A phenylalanine on a helix, next to a β-strand, marked the modelled binding site on the target, a DUF3316 domain-containing protein from Vibrio. None of the nanobodies described here was made or assayed, so all structures and binding effects are predictions.

Target sequence: MKKALAMITMMVVSGSVLAATQTKKSEKTIQTEVFNSEQKAQQAGFKIIHDLRELSSEELSFKLGVVEPMIVPDSVKINNSELKVESISVEPDKTSYRGLVNVDYQYDIKDQND

Starting nanobody: DVQLVESGGGLVQPGGSLRLSCAASGRTASIGTMGWFRQAPGKEREFIGAIVWSENFYYYALSEKGRFTISRDNSKNTLYLQMNSLRPEDTAVYYCAASLGDTAYNTGSWKYWGQGTLVTVSS

Folding the sequences together gives this model.
């Protein structure tokens, strides 16, 4: 629950009223390439996380697939992330590995009342 | 200095669950990463998983992925380990550890260690 009282006490400045917004929360799983080494799959996952942290909100919106016409600018952010490595067995004697990066994120949207 | 105290260990039956806690105190603002390790009798100390604290980024050892979950309580500087579907081979002393950076797998880089809490899985 965001502080609704704080919104009430936000005085109108220059005749403007702060528009109401809503926060949306979602998740996405990003897969690495497939490797023959668990360590390489993990390192690839670490790189995905590092690269995501370097993205601007706009770049992050594109990467995460956010499609919202009423999105609040610069509101996309990552709340937490998790890396796991899965094994992939396509044959009984062969194991390959892939990193799975699960990203929990949020963004704000403006109320649509035009 | 940072002090780490584990709790929550004990005897549990196979298939059961247990939640371990690690309370951090002292100069906790210097902690970059916290994690869980275990050491079974006669075995090398084994990494379980960790969190990079400032980034809320979790990662796990390659060998154990689906039964153990790491979480935290920011208000208490406390790290948790939820262990489900426990097996006799999970019997070990479980250790909490902390480092000043984003250390992943190097036990030599983990500067602070708790005294450990014993988990015994037996019918």
């Amino acid at each position: 629950m965001k502080k609704a009282l704080a919104m009430i006490t936000m005085m109108v400045v220059s005749g403007s009223v702060l528009a109401a917004t809503q926060t949306k929360k979602s998740e996405k799983t990003i897969q690495t390439e497939v490797f023959n080494s668990e360590q390489k799959a993990q390192q690839a996952g670490f790189k995905i996380i590092h690269d995501l942290r370097e993205l601007s909100s706009e770049e992050l919106s594109f990467k995460l697939g956010v499609v919202e016409p009423m999105i609040v600018p610069d509101s996309v952010k990552i709340n937490n992330s998790e890396l796991k490595v899965e094994s992939i067995s396509v044959e009984p004697d062969k194991t390959s590995y892939r990193g799975l990066v699960n990203v929990d994120y949020q963004y704000d949207i403006k109320d649509q009342n035009d | 200095d940072v002090q780490l105290v584990e709790s929550g260990g004990g005897l549990v039956q196979p298939g059961g669950s247990l939640r371990l806690s690690c309370a951090a105190s002292g100069r906790t603002a210097s902690i970059g990463t916290m994690g869980w390790f275990r050491q079974a009798p006669g075995k090398e100390r084994e990494f379980i998983g960790a969190i990079v604290w400032s980034e809320n980024f979790y990662y796990y050892a390659l060998s154990e992925k689906g039964r153990f979950t790491i979480s935290r309580d920011n208000s208490k500087n406390t790290l948790y380990l939820q262990m489900n579907s426990l097996r006799p081979e999970d019997t070990a002393v479980y250790y909490c550890a902390a480092s000043l950076g984003d250390t992943a797998y190097n036990t030599g880089s983990w500067k602070y260690w708790g005294q450990g809490t014993l988990v015994t899985v037996s019918s």

Numbering runs sequentially along each chain, without an antibody scheme. At the start, the binder's CDR2 residues Asn56 and Tyr58 formed backbone hydrogen bonds with the target strand, while its Phe57, Tyr59 and Tyr105 surrounded that phenylalanine, target Phe46. Each round altered the baseline, the best design up to that point.

## Round 1

Glu55Thr/Tyr58Ile greatly reduced predicted binding. Binder Glu55 had formed a salt bridge with target Arg53, and the Tyr58 backbone had paired with target Ser81 and Leu83. Short, neutral threonine could not replace the salt bridge, but without a reliable pose the cause remained uncertain.

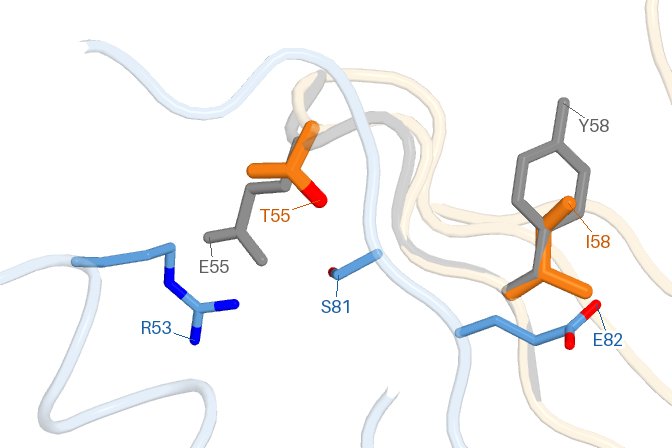
Glu55Thr/Tyr58Ile near target Arg53, Ser81 and Glu82, with old side chains gray, new ones orange and target residues blue. Dashes in these pictures mark polar contacts in a single prediction; the description keeps to bonds found in a majority of the models.

## Round 2

Tyr58Val/Tyr59Gln was predicted to weaken binding severely. The variant could not be placed with confidence. Binder Tyr59 had rested against target Phe46, and trading its ring for a polar amide may have cost packing there.

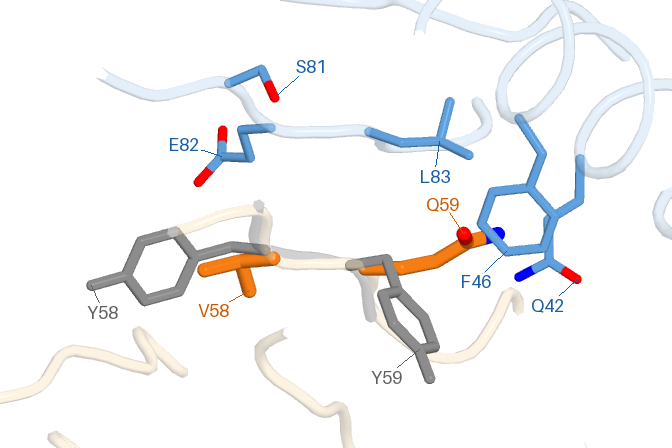
Tyr58Val/Tyr59Gln with target Gln42, Phe46 and Ser81 to Leu83.

## Round 3

With Glu55Trp/Thr103Tyr/Tyr105Thr, predicted affinity rose, and this became the baseline. Binder Trp55 gave up the salt bridge but lay against target His50 and Arg53, with a backbone hydrogen bond to the arginine. In CDR3, position 105 lost its contact with target Phe46, while the previously unengaged position 103 reached both Phe46 and His50. The new rings probably covered the helix better, although no single replacement could be credited.

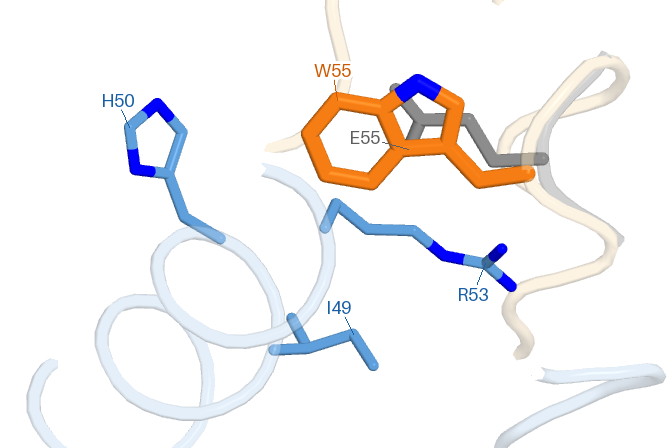
Glu55Trp beside target Ile49, His50 and Arg53.

## Round 4

Asn56Asp/Phe57Leu/Tyr103Leu was predicted to destabilize the complex greatly. Binder Asn56 had hydrogen-bonded to the backbone of target Asn79, Phe57 had bridged helix and strand, and Tyr103 had covered target Phe46 and His50. No dependable pose emerged. Aspartate lacks asparagine's side-chain hydrogen-bond donor, and leucine offers less surface than either ring, so all three may have contributed.

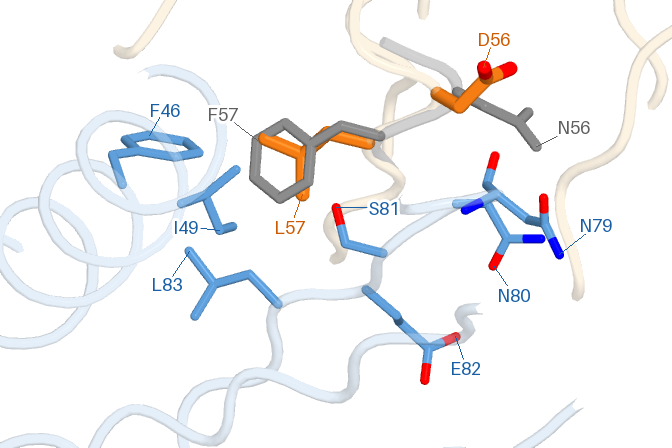
Asn56Asp/Phe57Leu with target Phe46, Ile49 and Asn79 to Leu83.

## Round 5

Phe57Leu/Tyr103Glu reduced predicted binding. Binder Leu57 still touched target Phe46, Ile49, Ser81 and Glu82 but no longer reached Leu83, and Glu103 made no lasting contact. Thinner packing at both positions was the likely cost.

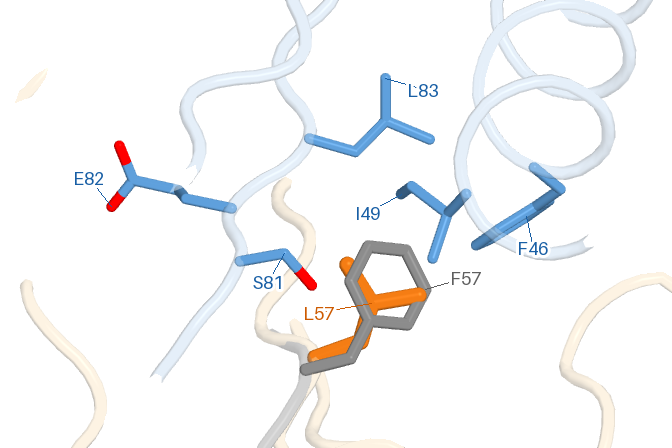
Phe57Leu among target Phe46, Ile49 and Ser81 to Leu83.

## Round 6

After Trp55Leu/Asn56Thr/Phe57Trp, predicted affinity fell steeply. The binding geometry was unresolved. Leucine offered less cover for target His50 and Arg53, threonine may have missed the hydrogen bond to target Asn79, and tryptophan may have crowded the space between helix and strand.

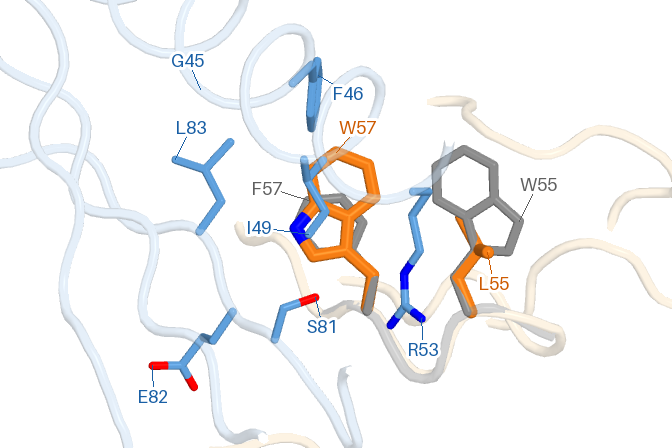
Trp55Leu/Phe57Trp with target Phe46, Ile49, Arg53 and Ser81 to Leu83.

## Round 7

Trp55Glu/Tyr58Ile was predicted to weaken binding sharply. No credible pose showed whether glutamate regained its original salt bridge. Removing the tryptophan ring from target His50 and Arg53 was one plausible cause.

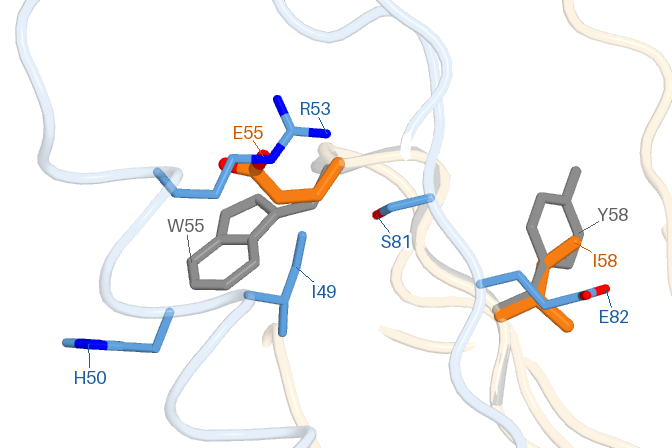
Trp55Glu/Tyr58Ile near target Ile49, His50, Arg53, Ser81 and Glu82.

## Round 8

Under Trp55Leu/Tyr58Ile, predicted binding was greatly reduced. This variant also lacked a trustworthy pose. Leucine kept binder position 55 hydrophobic, suggesting that hydrophobicity alone could not substitute for a broad ring against target Arg53.

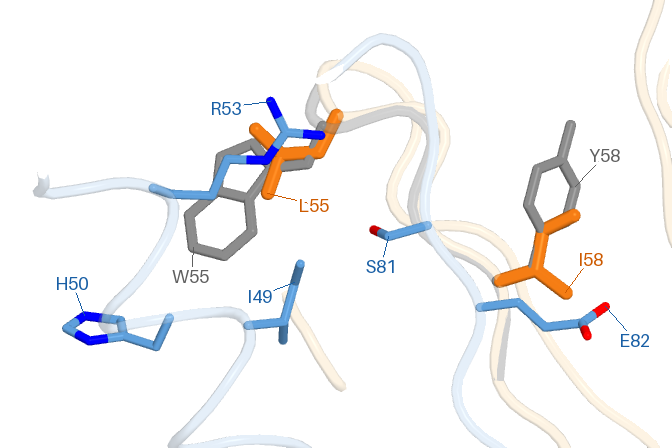
Trp55Leu/Tyr58Ile near target Ile49, His50, Arg53, Ser81 and Glu82.

## Round 9

Gly108Ser/Trp110Tyr was predicted to stabilize the complex and was carried forward. Neither CDR3 position touched the target consistently, before or after, but binder Asp102 gained a salt bridge with target Arg53. The replacements may have acted indirectly by reshaping the loop. In this baseline, binder Trp55 lay against target Ile49 and Arg53, and binder Tyr103 against Phe46 alone.

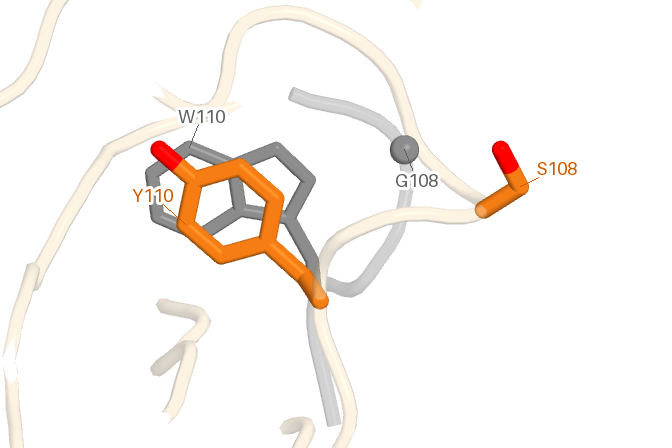
Gly108Ser/Trp110Tyr in the binder, with no target residue near enough to draw.

## Round 10

Phe57Asn/Tyr103Val brought a large fall in predicted affinity. Both binder rings had touched target Phe46, and the variant had no convincing placement. A small, polar asparagine was probably a poor match for the hydrophobic surface of target Phe46, Ile49 and Leu83.

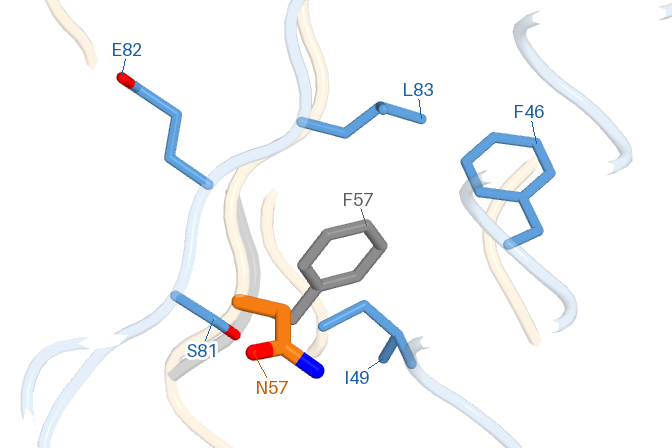
Phe57Asn among target Phe46, Ile49 and Ser81 to Leu83.

## Round 11

Asn56Gln/Phe57Leu/Tyr58Leu severely reduced predicted binding. These three binder residues had run along the target strand from Asn79 to Leu83, and their successors could not be positioned reliably. Glutamine's extra length may have misplaced the amide while Leu57 filled less space.

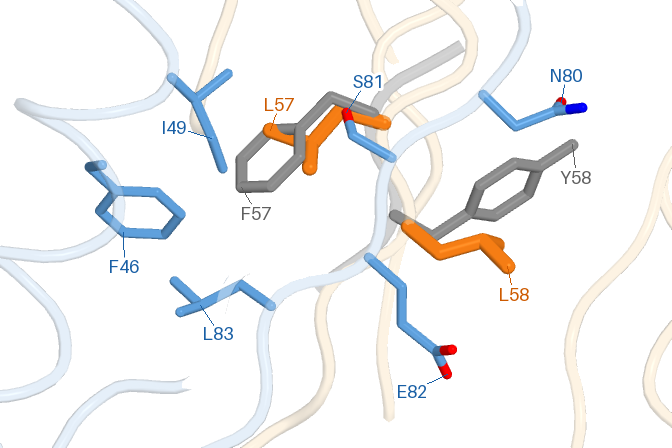
Phe57Leu/Tyr58Leu with target Phe46, Ile49 and Asn80 to Leu83.

## Round 12

Trp55Gln/Tyr58Ile/Tyr103Glu was predicted to destabilize the complex severely. Flexible polar side chains replaced the two rings covering target Phe46, Ile49 and Arg53. Lost helix packing was a reasonable explanation, though the pose was too uncertain to confirm it.

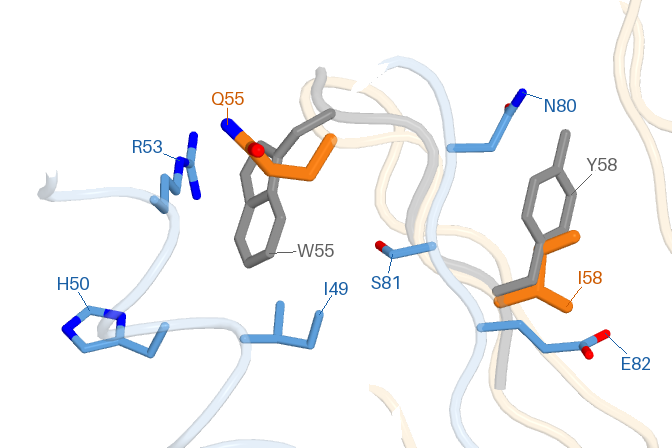
Trp55Gln/Tyr58Ile near target Ile49, His50, Arg53 and Asn80 to Glu82.

## Round 13

Trp55Glu/Tyr58Ile, repeated on the newer baseline, made predicted affinity fall sharply. The binder shifted, and its Glu55 sat against target His50, close to the like charge of target Glu54. Binder Asn56 and Ile58 lost their hydrogen bonds to the strand. New contacts, from binder Phe57 to target His50 and Arg53 and from binder Leu62 to target Leu83, evidently did not compensate.

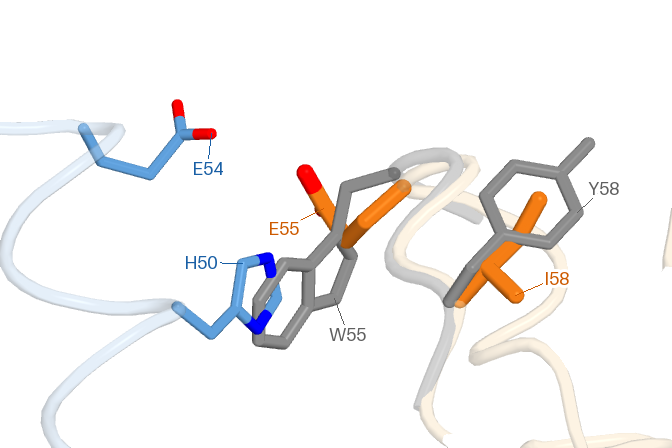
Trp55Glu/Tyr58Ile with target His50 and Glu54.

## Round 14

Tyr58Gln/Tyr103Lys was predicted to weaken binding. Binder Gln58 kept the backbone pairing and added a hydrogen bond to target Asn80, while Lys103 still touched target Phe46. Binder Lys65 gained a salt bridge with target Glu38, but the one between binder Asp102 and target Arg53 disappeared. A positive charge next to Asp102 may have disturbed that pairing.

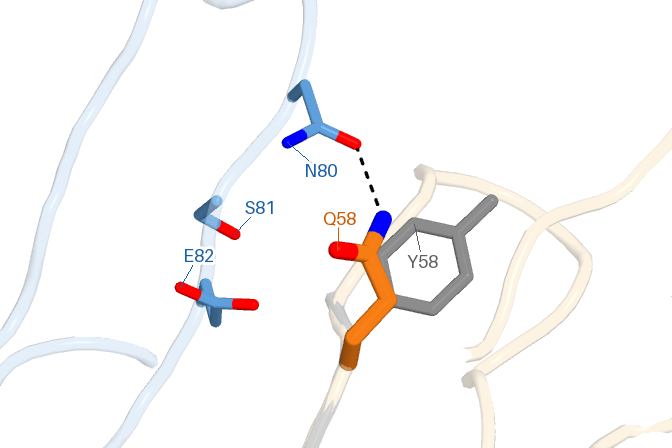
Tyr58Gln beside target Asn80, Ser81 and Glu82.

## Round 15

When Trp55Leu/Tyr58Ile was tried on the newer baseline, predicted binding was again greatly reduced. No pose was well supported. As in round 8, leucine probably could not match the reach of binder Trp55, here across target Ile49 and Arg53.

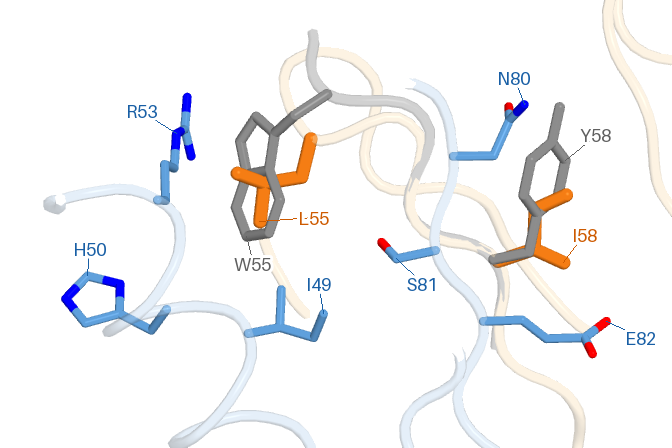
Trp55Leu/Tyr58Ile near target Ile49, His50, Arg53 and Asn80 to Glu82.

## Round 16

Tyr58Ile/Ser109Glu improved predicted binding and became the baseline. Binder Ile58 retained the backbone bonds to target Ser81 and Leu83 and the contact with Glu82, while binder Glu109 had no stable partner on the target. Contacts at these two positions therefore did not explain the gain. Isoleucine was tolerated here, which suggested that its earlier losses owed more to the accompanying replacements, always including one at position 55.

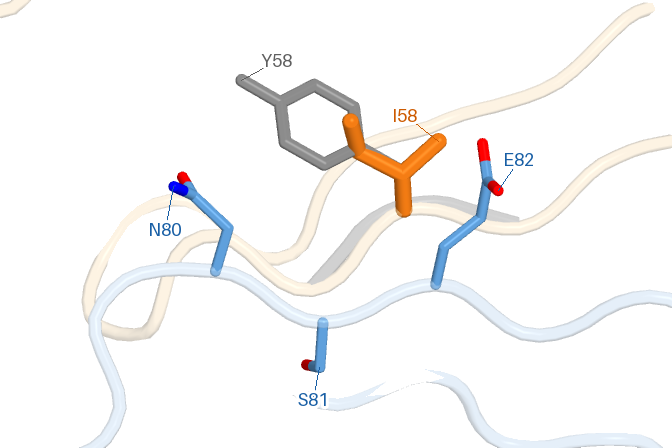
Tyr58Ile beside target Asn80, Ser81 and Glu82.

## Round 17

Trp55Leu/Tyr103Glu was predicted to weaken binding greatly. In the baseline, binder Trp55 had spanned target Ile49, Leu52, Arg53 and Ile78, whereas leucine reached only Arg53. Binder Glu103 kept contact with target Phe46 and hydrogen-bonded to His50, but lost tyrosine's contact with Ile49 and its hydrogen bond to Arg53. The new polar contact apparently could not offset the lost hydrophobic coverage.

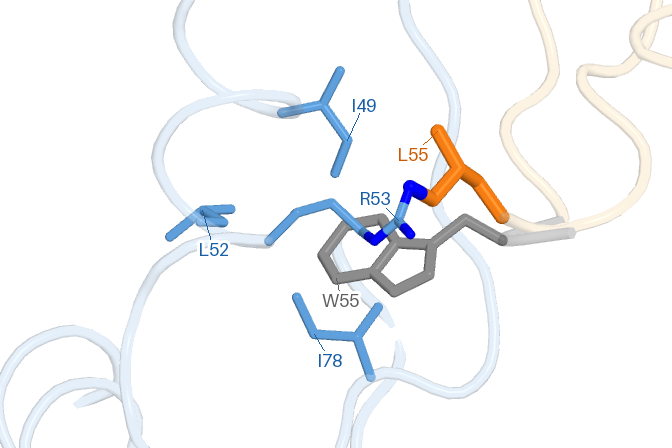
Trp55Leu with target Ile49, Leu52, Arg53 and Ile78.

## The resulting design

The best design came from round 16 and carried Glu55Trp/Tyr58Ile/Thr103Tyr/Tyr105Thr/Gly108Ser/Ser109Glu/Trp110Tyr. Its interface was modelled with confidence, and predicted binding was greatly improved over the start.

Final nanobody: DVQLVESGGGLVQPGGSLRLSCAASGRTASIGTMGWFRQAPGKEREFIGAIVWSWNFIYYALSEKGRFTISRDNSKNTLYLQMNSLRPEDTAVYYCAASLGDYATNTSEYKYWGQGTLVTVSS

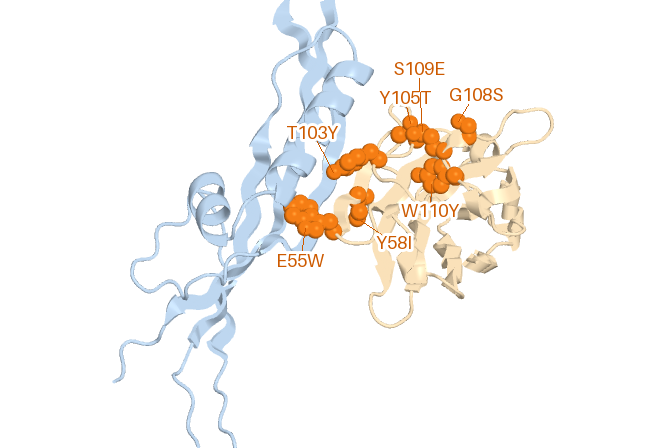
The final complex, with the target pale blue, the binder pale orange and side chains that differ from the start as orange spheres.

## What the target wants

The predictions favored a binder that paired its CDR2 backbone with the target strand and covered the adjacent helix with aromatic rings. Binder positions 56 and 58 supplied the pairing, with Asn56 also bonding to target Asn79 and position 58 accepting tyrosine or isoleucine. Binder Phe57 bridged helix and strand, Tyr59 and Tyr103 met target Phe46, and Trp55 covered the patch around target Ile49 and Arg53. An acidic Asp102 on the binder complemented that arginine, and framework Tyr60 and Leu62 extended the interface toward target Gln42.

The predictions disfavored variants that put smaller or charged side chains in place of binder Trp55 or Tyr103, or that replaced Asn56, Phe57 or Tyr59. They left more room at CDR3 positions 108 to 110, outside the direct interface. Because every round combined replacements, each single-position preference remains an inference.